# Minibinder mutations against a Listeria phage tail assembly protein

A valine on one helix of the target, a phage tail assembly protein from Listeria, lay where both helices of a 79-residue starting minibinder closed around it. Methionines and glutamates lined the same target helix. No binding measurements informed this account, and every structure and outcome was a prediction.

Target sequence: MEIRLMKENEKQGVLYKKNKTTMFDAMVGMEYNIRQVERFAGKDEMELTNTYEGIMLQMEGTKDAAKFLVTAFDNQFSVDDVLKGITREDFAGVVNGVLFEVMGGNTDETKKEQK

Starting binder: SRLYRLQPRLDEAITRVEQQIQRVNERRQRRAEAGGGEGAEEKEERDLEELRFLFRMLAFLRRAAAILRLMIIAVDSSN

The predicted pose of the binder on its target:
């Protein structure tokens, strides 16, 4: 699996790779996924966006997602590198893609139809 | 022990997501029974988007449950 982080002096960003995921990575993904459900399940959009507590939960969840990426890639970069290196628009997609991959999935199948 | 402590948290997380799916579908059913009304198409689109998110989350949790079961079996078999 791969992740590309934007850097100030790198026009194309910096590419980080991890060739093999382990059962430890799967556990990290499990725990992260559980924490996010515990954090957000049962709360509506108005509660999350219109209260101080809801905004703080979203900030906590974003930091936890960044920490998950750092752990999944064996600390090759920092939480700060993640938060600065991925746009807001792309952040959720990157996190979900890595989560799917550490749990034994493939997130990018375009055509594999063979008989 | 870490594996055994994860299992009840994972079961609870699955239950919470399943309950939220049910609440969204009940909301959709009530809207359909009332004949839709103003903005019904937009509300249905938002509900379908929420369901896609919840089913993706549920899929991750169910995969985690299957992996955790296999890990626990492996630990128990080494006794």
């Amino acid at each position: 699996m791969e992740i590309r982080l934007m850097k100030e002096n790198e026009k194309q960003g910096v590419l980080y790779k991890k060739n093999k995921t382990t059962m430890f990575d799967a556990m990290v993904g499990m725990e992260y996924n559980i924490r996010q459900v515990e954090r957000f399940a049962g709360k509506d959009e108005m509660e999350l966006t219109n209260t101080y507590e809801g905004i703080m939960l979203q900030m906590e969840g974003t930091k936890d997602a960044a920490k998950f990426l750092v752990t999944a890639f064996d600390n090759q970069f920092s939480v700060d590198d993640v938060l600065k290196g991925i746009t807001r628009e792309d952040f959720a997609g990157v996190v979900n893609g890595v989560l799917f991959e550490v749990m034994g999935g493939n997130t990018d199948e375009t055509k594999k139809e063979q008989k | 022990s870490r594996l055994y402590r994860l299992q009840p948290r994972l079961d609870e997380a699955i239950t919470r997501v399943e309950q939220q799916i049910q609440r969204v579908n009940e909301r959709r059913q009530r809207r359909a029974e009332a004949g839709g009304g103003e903005g019904a198409e937009e509300k249905e689109e938002r509900d379908l988007e929420e369901l896609r998110f919840l089913f993706r989350m549920l899929a991750f949790l169910r995969r985690a449950a299957a992996i955790l079961r296999l890990m626990i079996i492996a630990v128990d078999s080494s006794n």

At the start, that valine, target V37, touched binder A13, V17, M57 and L61. Binder R2 and R9 formed salt bridges with target E31 and E38, while the far end of the binder's second helix lay against target methionines. Each round mutated the best design so far, called the parent.

## Round 1

The first mutation was M to F at position 57, where the methionine on the binder's second helix rested against target V37. Placed in the parent, it shifted predicted binding unfavorably and was dropped.

The variant had no reliable modelled pose. A rigid ring may have fitted these particular surroundings less easily than a flexible methionine.

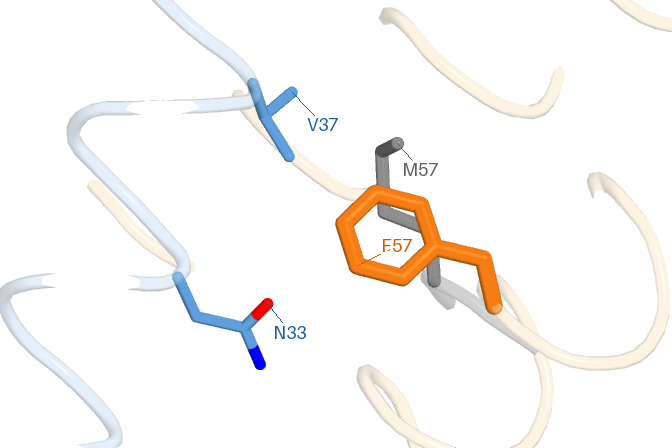
M to F at binder position 57, with the old side chain in gray, the new one in orange, and target N33 and V37 in blue. Here and below, any dashes link polar atoms that lie close in one sampled model; the text goes by what most predictions agree on, which may be fewer bonds.

## Round 2

Binder I67 touched target M30 and M103 before the mutation of I to V at position 67. The change seemed to leave predicted affinity about where it was, and the parent was kept.

Valine, shorter by one carbon, held on to M30 but no longer reached M103. That lost contact apparently mattered little.

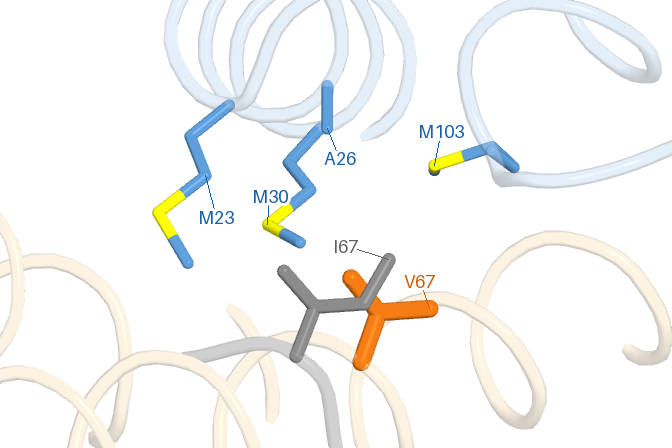
I to V at binder position 67, beside target M23, A26, M30 and M103.

## Round 3

E to R at position 49 replaced a glutamate on the second helix that had no lasting contact with the target. This mutation strengthened the predicted interaction, and the variant became the parent.

The arginine formed a salt bridge with target E45. Elsewhere, binder F53 settled against target F40, and binder M57 against target Q36. Offering a positive charge to an acidic residue probably helped seat this part of the helix.

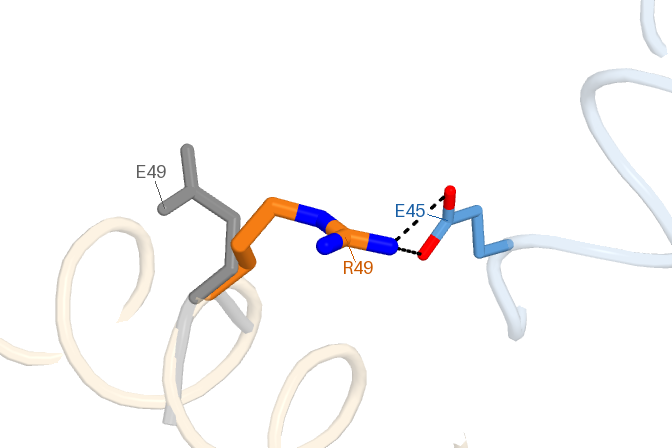
E to R at binder position 49 near target E45, with the old binder overlaid on the new pose.

## Round 4

M to F at position 57 was tried in the new parent, whose methionine touched target Q36 and V37. In the modelled complex, the variant bound far less favorably than the parent and was discarded.

No dependable pose emerged to explain the result. Possibly the neighboring side chains in this parent left too little room for the ring.

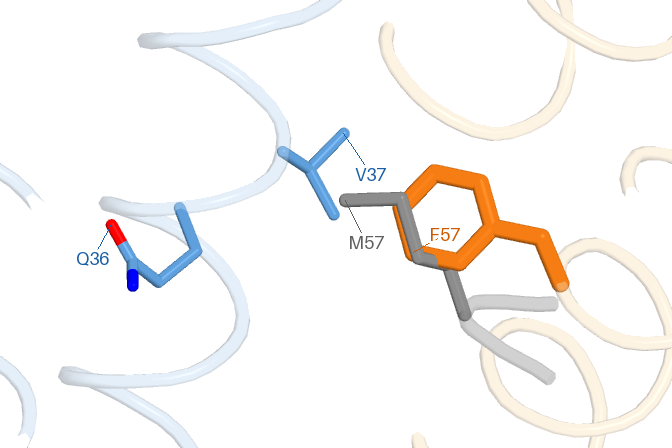
M to F at binder position 57, beside target Q36 and V37.

## Round 5

R to K at position 49 altered the binder's salt-bridge partner for target E45. Introduced into the parent, it moved computed binding in an unfavorable direction, so arginine stayed.

Lysine only grazed E45, and binder R16 lost contact with target A41. Positive charge alone seemed insufficient, and the longer reach and broader hydrogen-bonding group of arginine probably mattered.

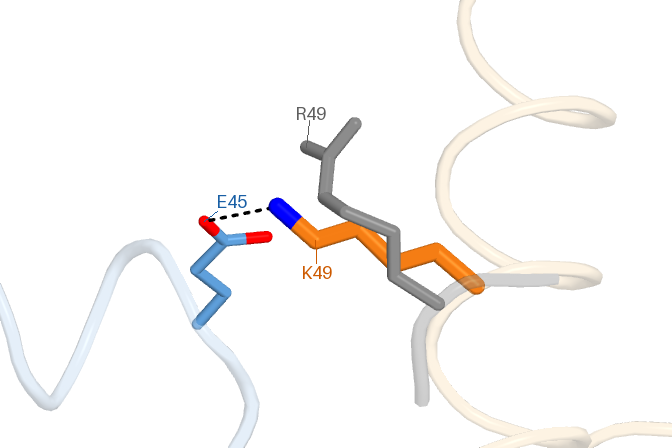
R to K at binder position 49, shown with target E45.

## Round 6

F to V at position 60 removed a ring that lay across target N96, L99, F100 and M103. It appeared to leave predicted affinity much lower and was not kept.

Valine touched only F100. Binder R16, R46 and F53 also lost their respective contacts with target A41, E45 and F40. In this parent, the ring may have steadied the placement of the whole binder.

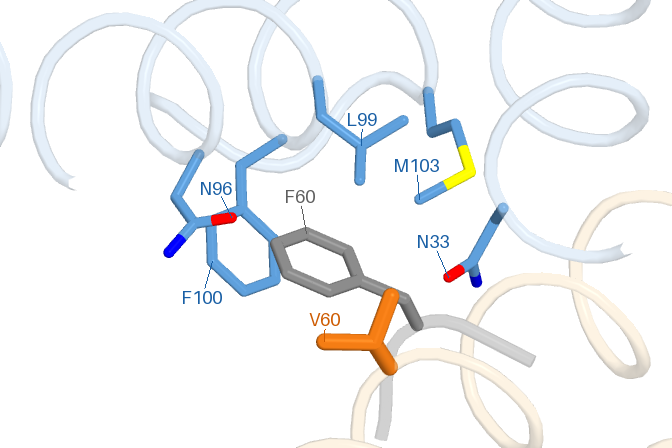
F to V at binder position 60, among target N33, N96, L99, F100 and M103.

## Round 7

On the binder's first helix, R to H at position 16 replaced an arginine that leaned on target A41. The mutation weakened the modelled interaction, and the parent stood.

Histidine made no persistent target contact, and binder Q20, F53 and M57 parted from target G42, F40 and Q36, respectively. A shorter, mostly neutral side chain probably could not span the gap to the end of the target helix.

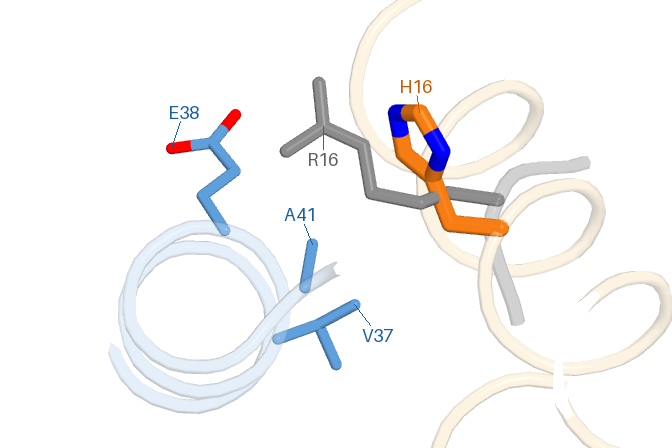
R to H at binder position 16, near target V37, E38 and A41.

## Round 8

Next came L to F at position 10, where the leucine sat against target I34. In the computed complex, this variant bound much less favorably than the parent and was set aside.

Phenylalanine kept I34 and also reached target M30, but binder A13 and V17 came off target V37, and binder R16 came off target A41. The extra bulk likely levered the first helix away, so a local gain cost contacts farther along.

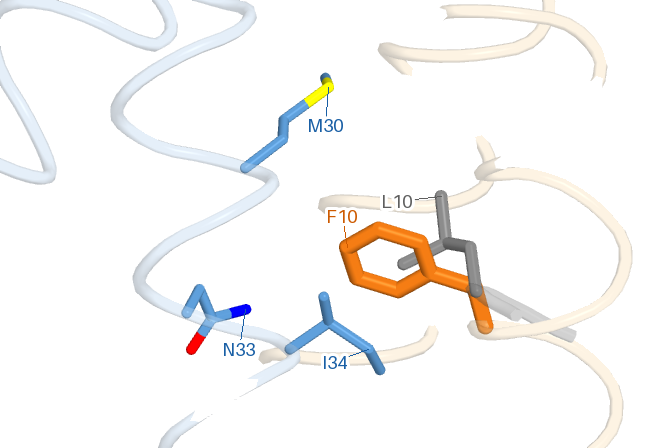
L to F at binder position 10, beside target M30, N33 and I34.

## Round 9

I to F at position 67 enlarged the residue touching target M30 and M103. Placed in the parent, it shifted predicted binding unfavorably, and isoleucine remained.

The ring kept M30 and traded M103 for target A26. Because valine had given up M103 at no clear cost, the size or shape of the ring was the likelier problem.

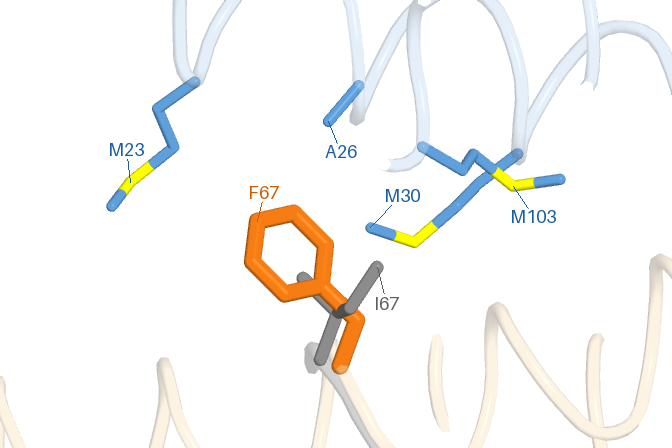
I to F at binder position 67, with target M23, A26, M30 and M103.

## Round 10

Binder V17 rested on target V37 before the mutation of V to Y at position 17. The change seemed to leave expected affinity far lower and was rejected.

The variant could not be placed on the target with confidence. A large ring with a polar tip may have been too much for a close meeting of two valines.

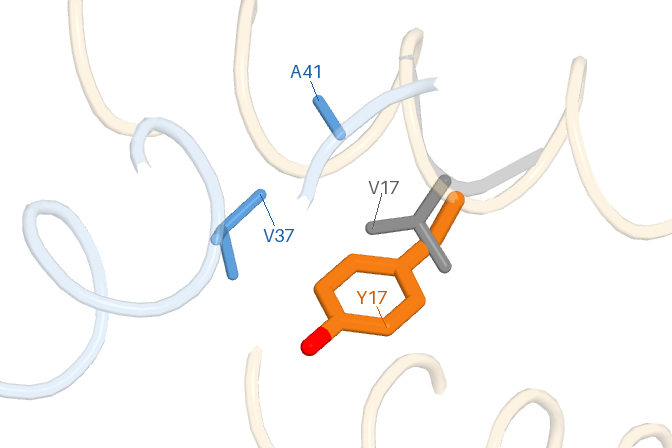
V to Y at binder position 17, near target V37 and A41.

## Round 11

This round combined E to A at position 33, F to M at position 53, M to F at position 57 and A to S at position 64. Binder E33 had no stable target contact, while F53 touched target F40, M57 touched target Q36 and V37, and A64 touched target M30. Together the mutations strengthened the predicted interaction, and all four were carried forward.

Binder A33 stayed out of the interface, M53 kept F40, and S64 kept M30. F57 spanned Q36, V37 and now F40. Binder L6 gained target M30, L54 gained target A41, A13 moved from target V37 to I34, and L61 lost target N33. The flexible methionine at 53, one helical turn away, may have made room for the ring at 57, though this round isolated no single mutation.

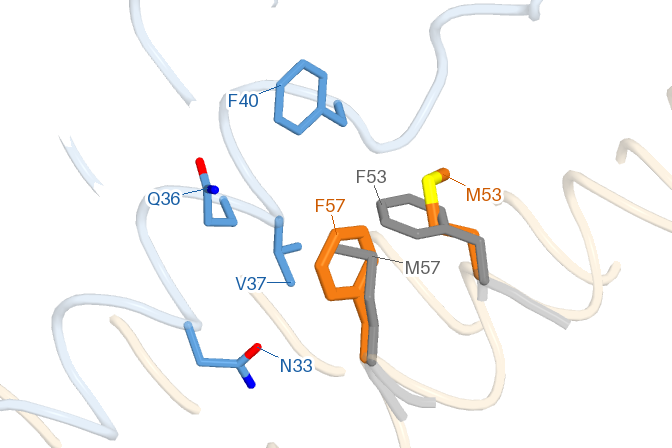
M to F at binder position 57 and F to M at position 53, with target N33, Q36, V37 and F40.

## Round 12

R to K at position 2, E to P at position 50, F to I at position 60 and I to L at position 67 were made together. Binder R2 had touched target M27 and paired with E31, and binder E50 had brushed target G42, K43 and D44. Binder F60 had covered target L99, F100 and M103, and binder I67 target M30 and M103. The variant was modelled to bind far less favorably than the parent and was dropped.

K2 lost the salt bridge and only skimmed M27, and P50 grazed target E45. I60 touched target N33, L99 and F100, while L67 kept the old partners. Binder R16 also lost its hydrogen bond to the backbone of target E38. The missing salt bridge and a proline within a helix were plausible causes, but neither was tested alone.

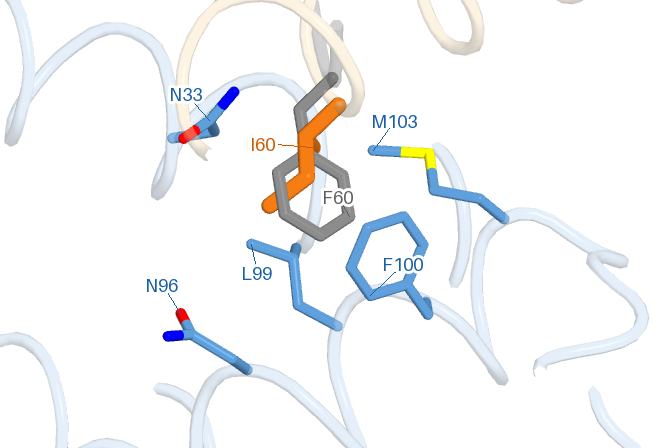
F to I at binder position 60, among target N33, N96, L99, F100 and M103.

## Round 13

F to M at position 57 restored the original residue where the ring had touched target Q36, V37 and F40. In the parent, this reversal shifted computed binding unfavorably, so phenylalanine stayed.

Methionine reached only V37, binder L54 lost target A41, and binder A13 slid from target I34 back to V37. This single change indicated that F57 was useful alongside the other round 11 mutations, probably by covering more of the target helix, although it had hurt earlier parents.

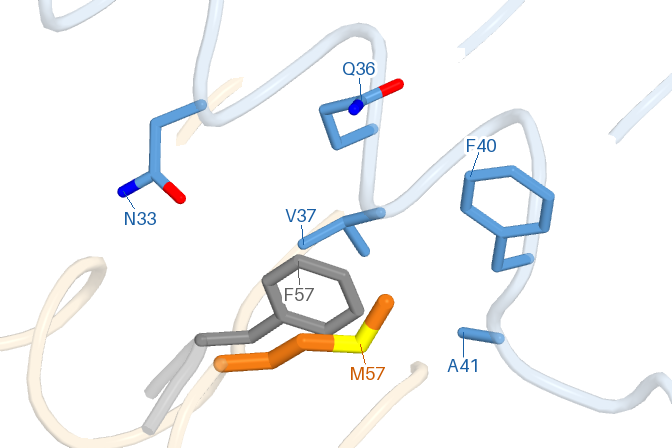
F to M at binder position 57, beside target N33, Q36, V37, F40 and A41.

## Round 14

F to V at position 60 was repeated, now with the ring lying on target L99, F100 and M103. It appeared to leave predicted affinity higher, and the variant became the parent.

Valine touched target N33, L99 and M103, and the backbone of binder F57 gained a hydrogen bond to N33. The contrast with round 6 had to involve the round 11 mutations. With a ring at 57, a smaller neighbor at 60 perhaps let the helix settle closer.

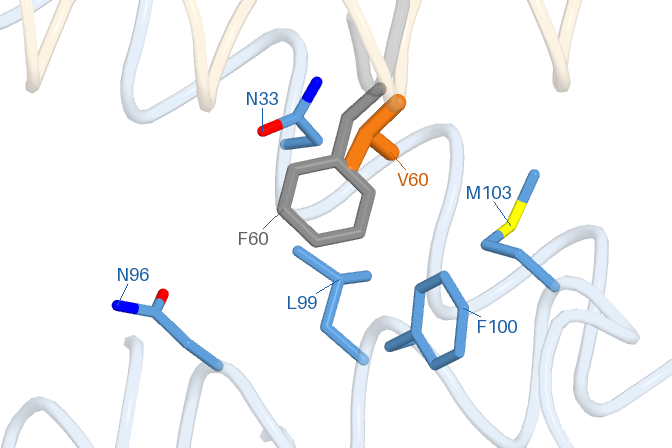
F to V at binder position 60, shown with target N33, N96, L99, F100 and M103.

## Round 15

The mutations were R to Q at position 16, R to I at position 49, E to W at position 50 and L to F at position 61. Binder R16 had hydrogen-bonded to the backbone of target E38 and A41, and R49 had paired with target E45. Binder E50 had lightly touched target G42 and K43, and L61 had rested on target V37. The set greatly weakened the predicted interaction and was not kept.

Without a trustworthy pose, the cause remained open. Losing both arginines and crowding V37 were possibilities consistent with earlier rounds.

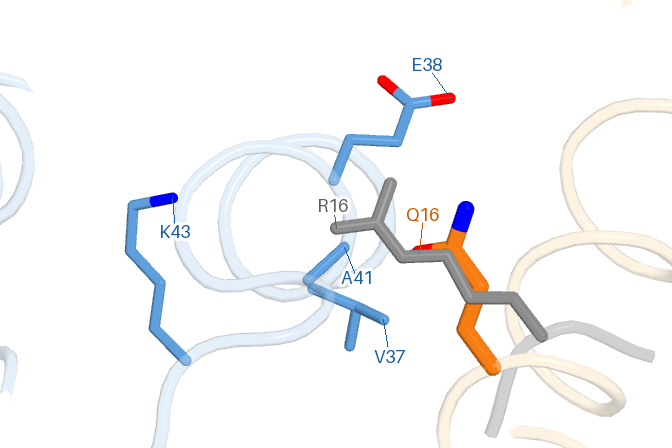
R to Q at binder position 16, near target V37, E38, A41 and K43.

## Round 16

R to K at position 16 replaced the arginine that lay on target E38 and bonded to the backbone of E38 and A41, close to the like charge of target K43. In the modelled complex, the variant bound about as favorably as the parent, which was retained.

Lysine rested on A41 without those hydrogen bonds. Taken with the histidine result, this suggested that length and perhaps positive charge mattered more than the bonds themselves.

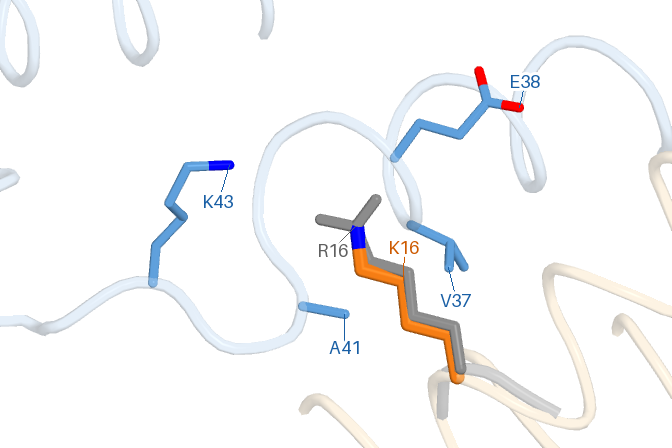
R to K at binder position 16, near target V37, E38, A41 and K43.

## The resulting design and the target's preferences

The best design came from round 14. It carried A33, R49, M53, F57, V60 and S64, had a confidently modelled interface, and was predicted to bind far better than the start.

Final binder: SRLYRLQPRLDEAITRVEQQIQRVNERRQRRAAAGGGEGAEEKEERDLRELRMLFRFLAVLRRSAAILRLMIIAVDSSN

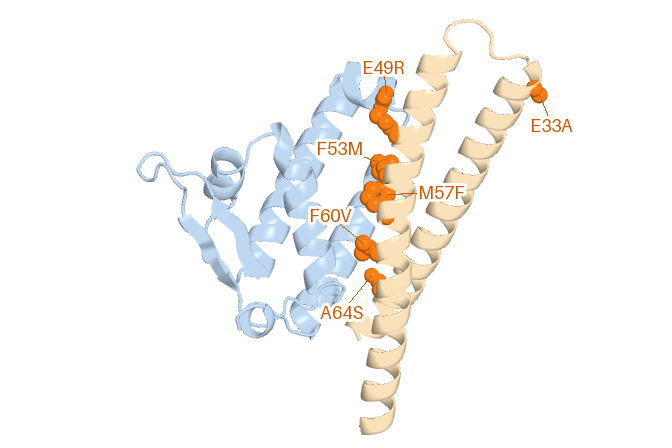
The whole final complex, with the target in pale blue, the binder in pale orange, and side chains that differ from the start as orange spheres.

The predictions favored aliphatic side chains of modest size along the target's nonpolar stripe: leucine at binder position 10 against I34, valine at 17 against V37, and isoleucine or valine at 67 against M30. Beside that stripe they favored long, basic residues, specifically arginine at 49 for target E45 and arginine or lysine at 16 near target A41. Binder R2 and R9 kept their salt bridges to target E31 and E38, though neither was tested alone.

Binder positions 53, 57 and 60 were best chosen together. The favored arrangement put phenylalanine at 57 over target Q36, V37 and F40, flanked by methionine and valine, in a design that also carried A33 and S64. The predictions argued against aromatic rings at 10, 17 and 67, histidine at 16, lysine at 49, and introducing F57 or V60 without the accompanying mutations.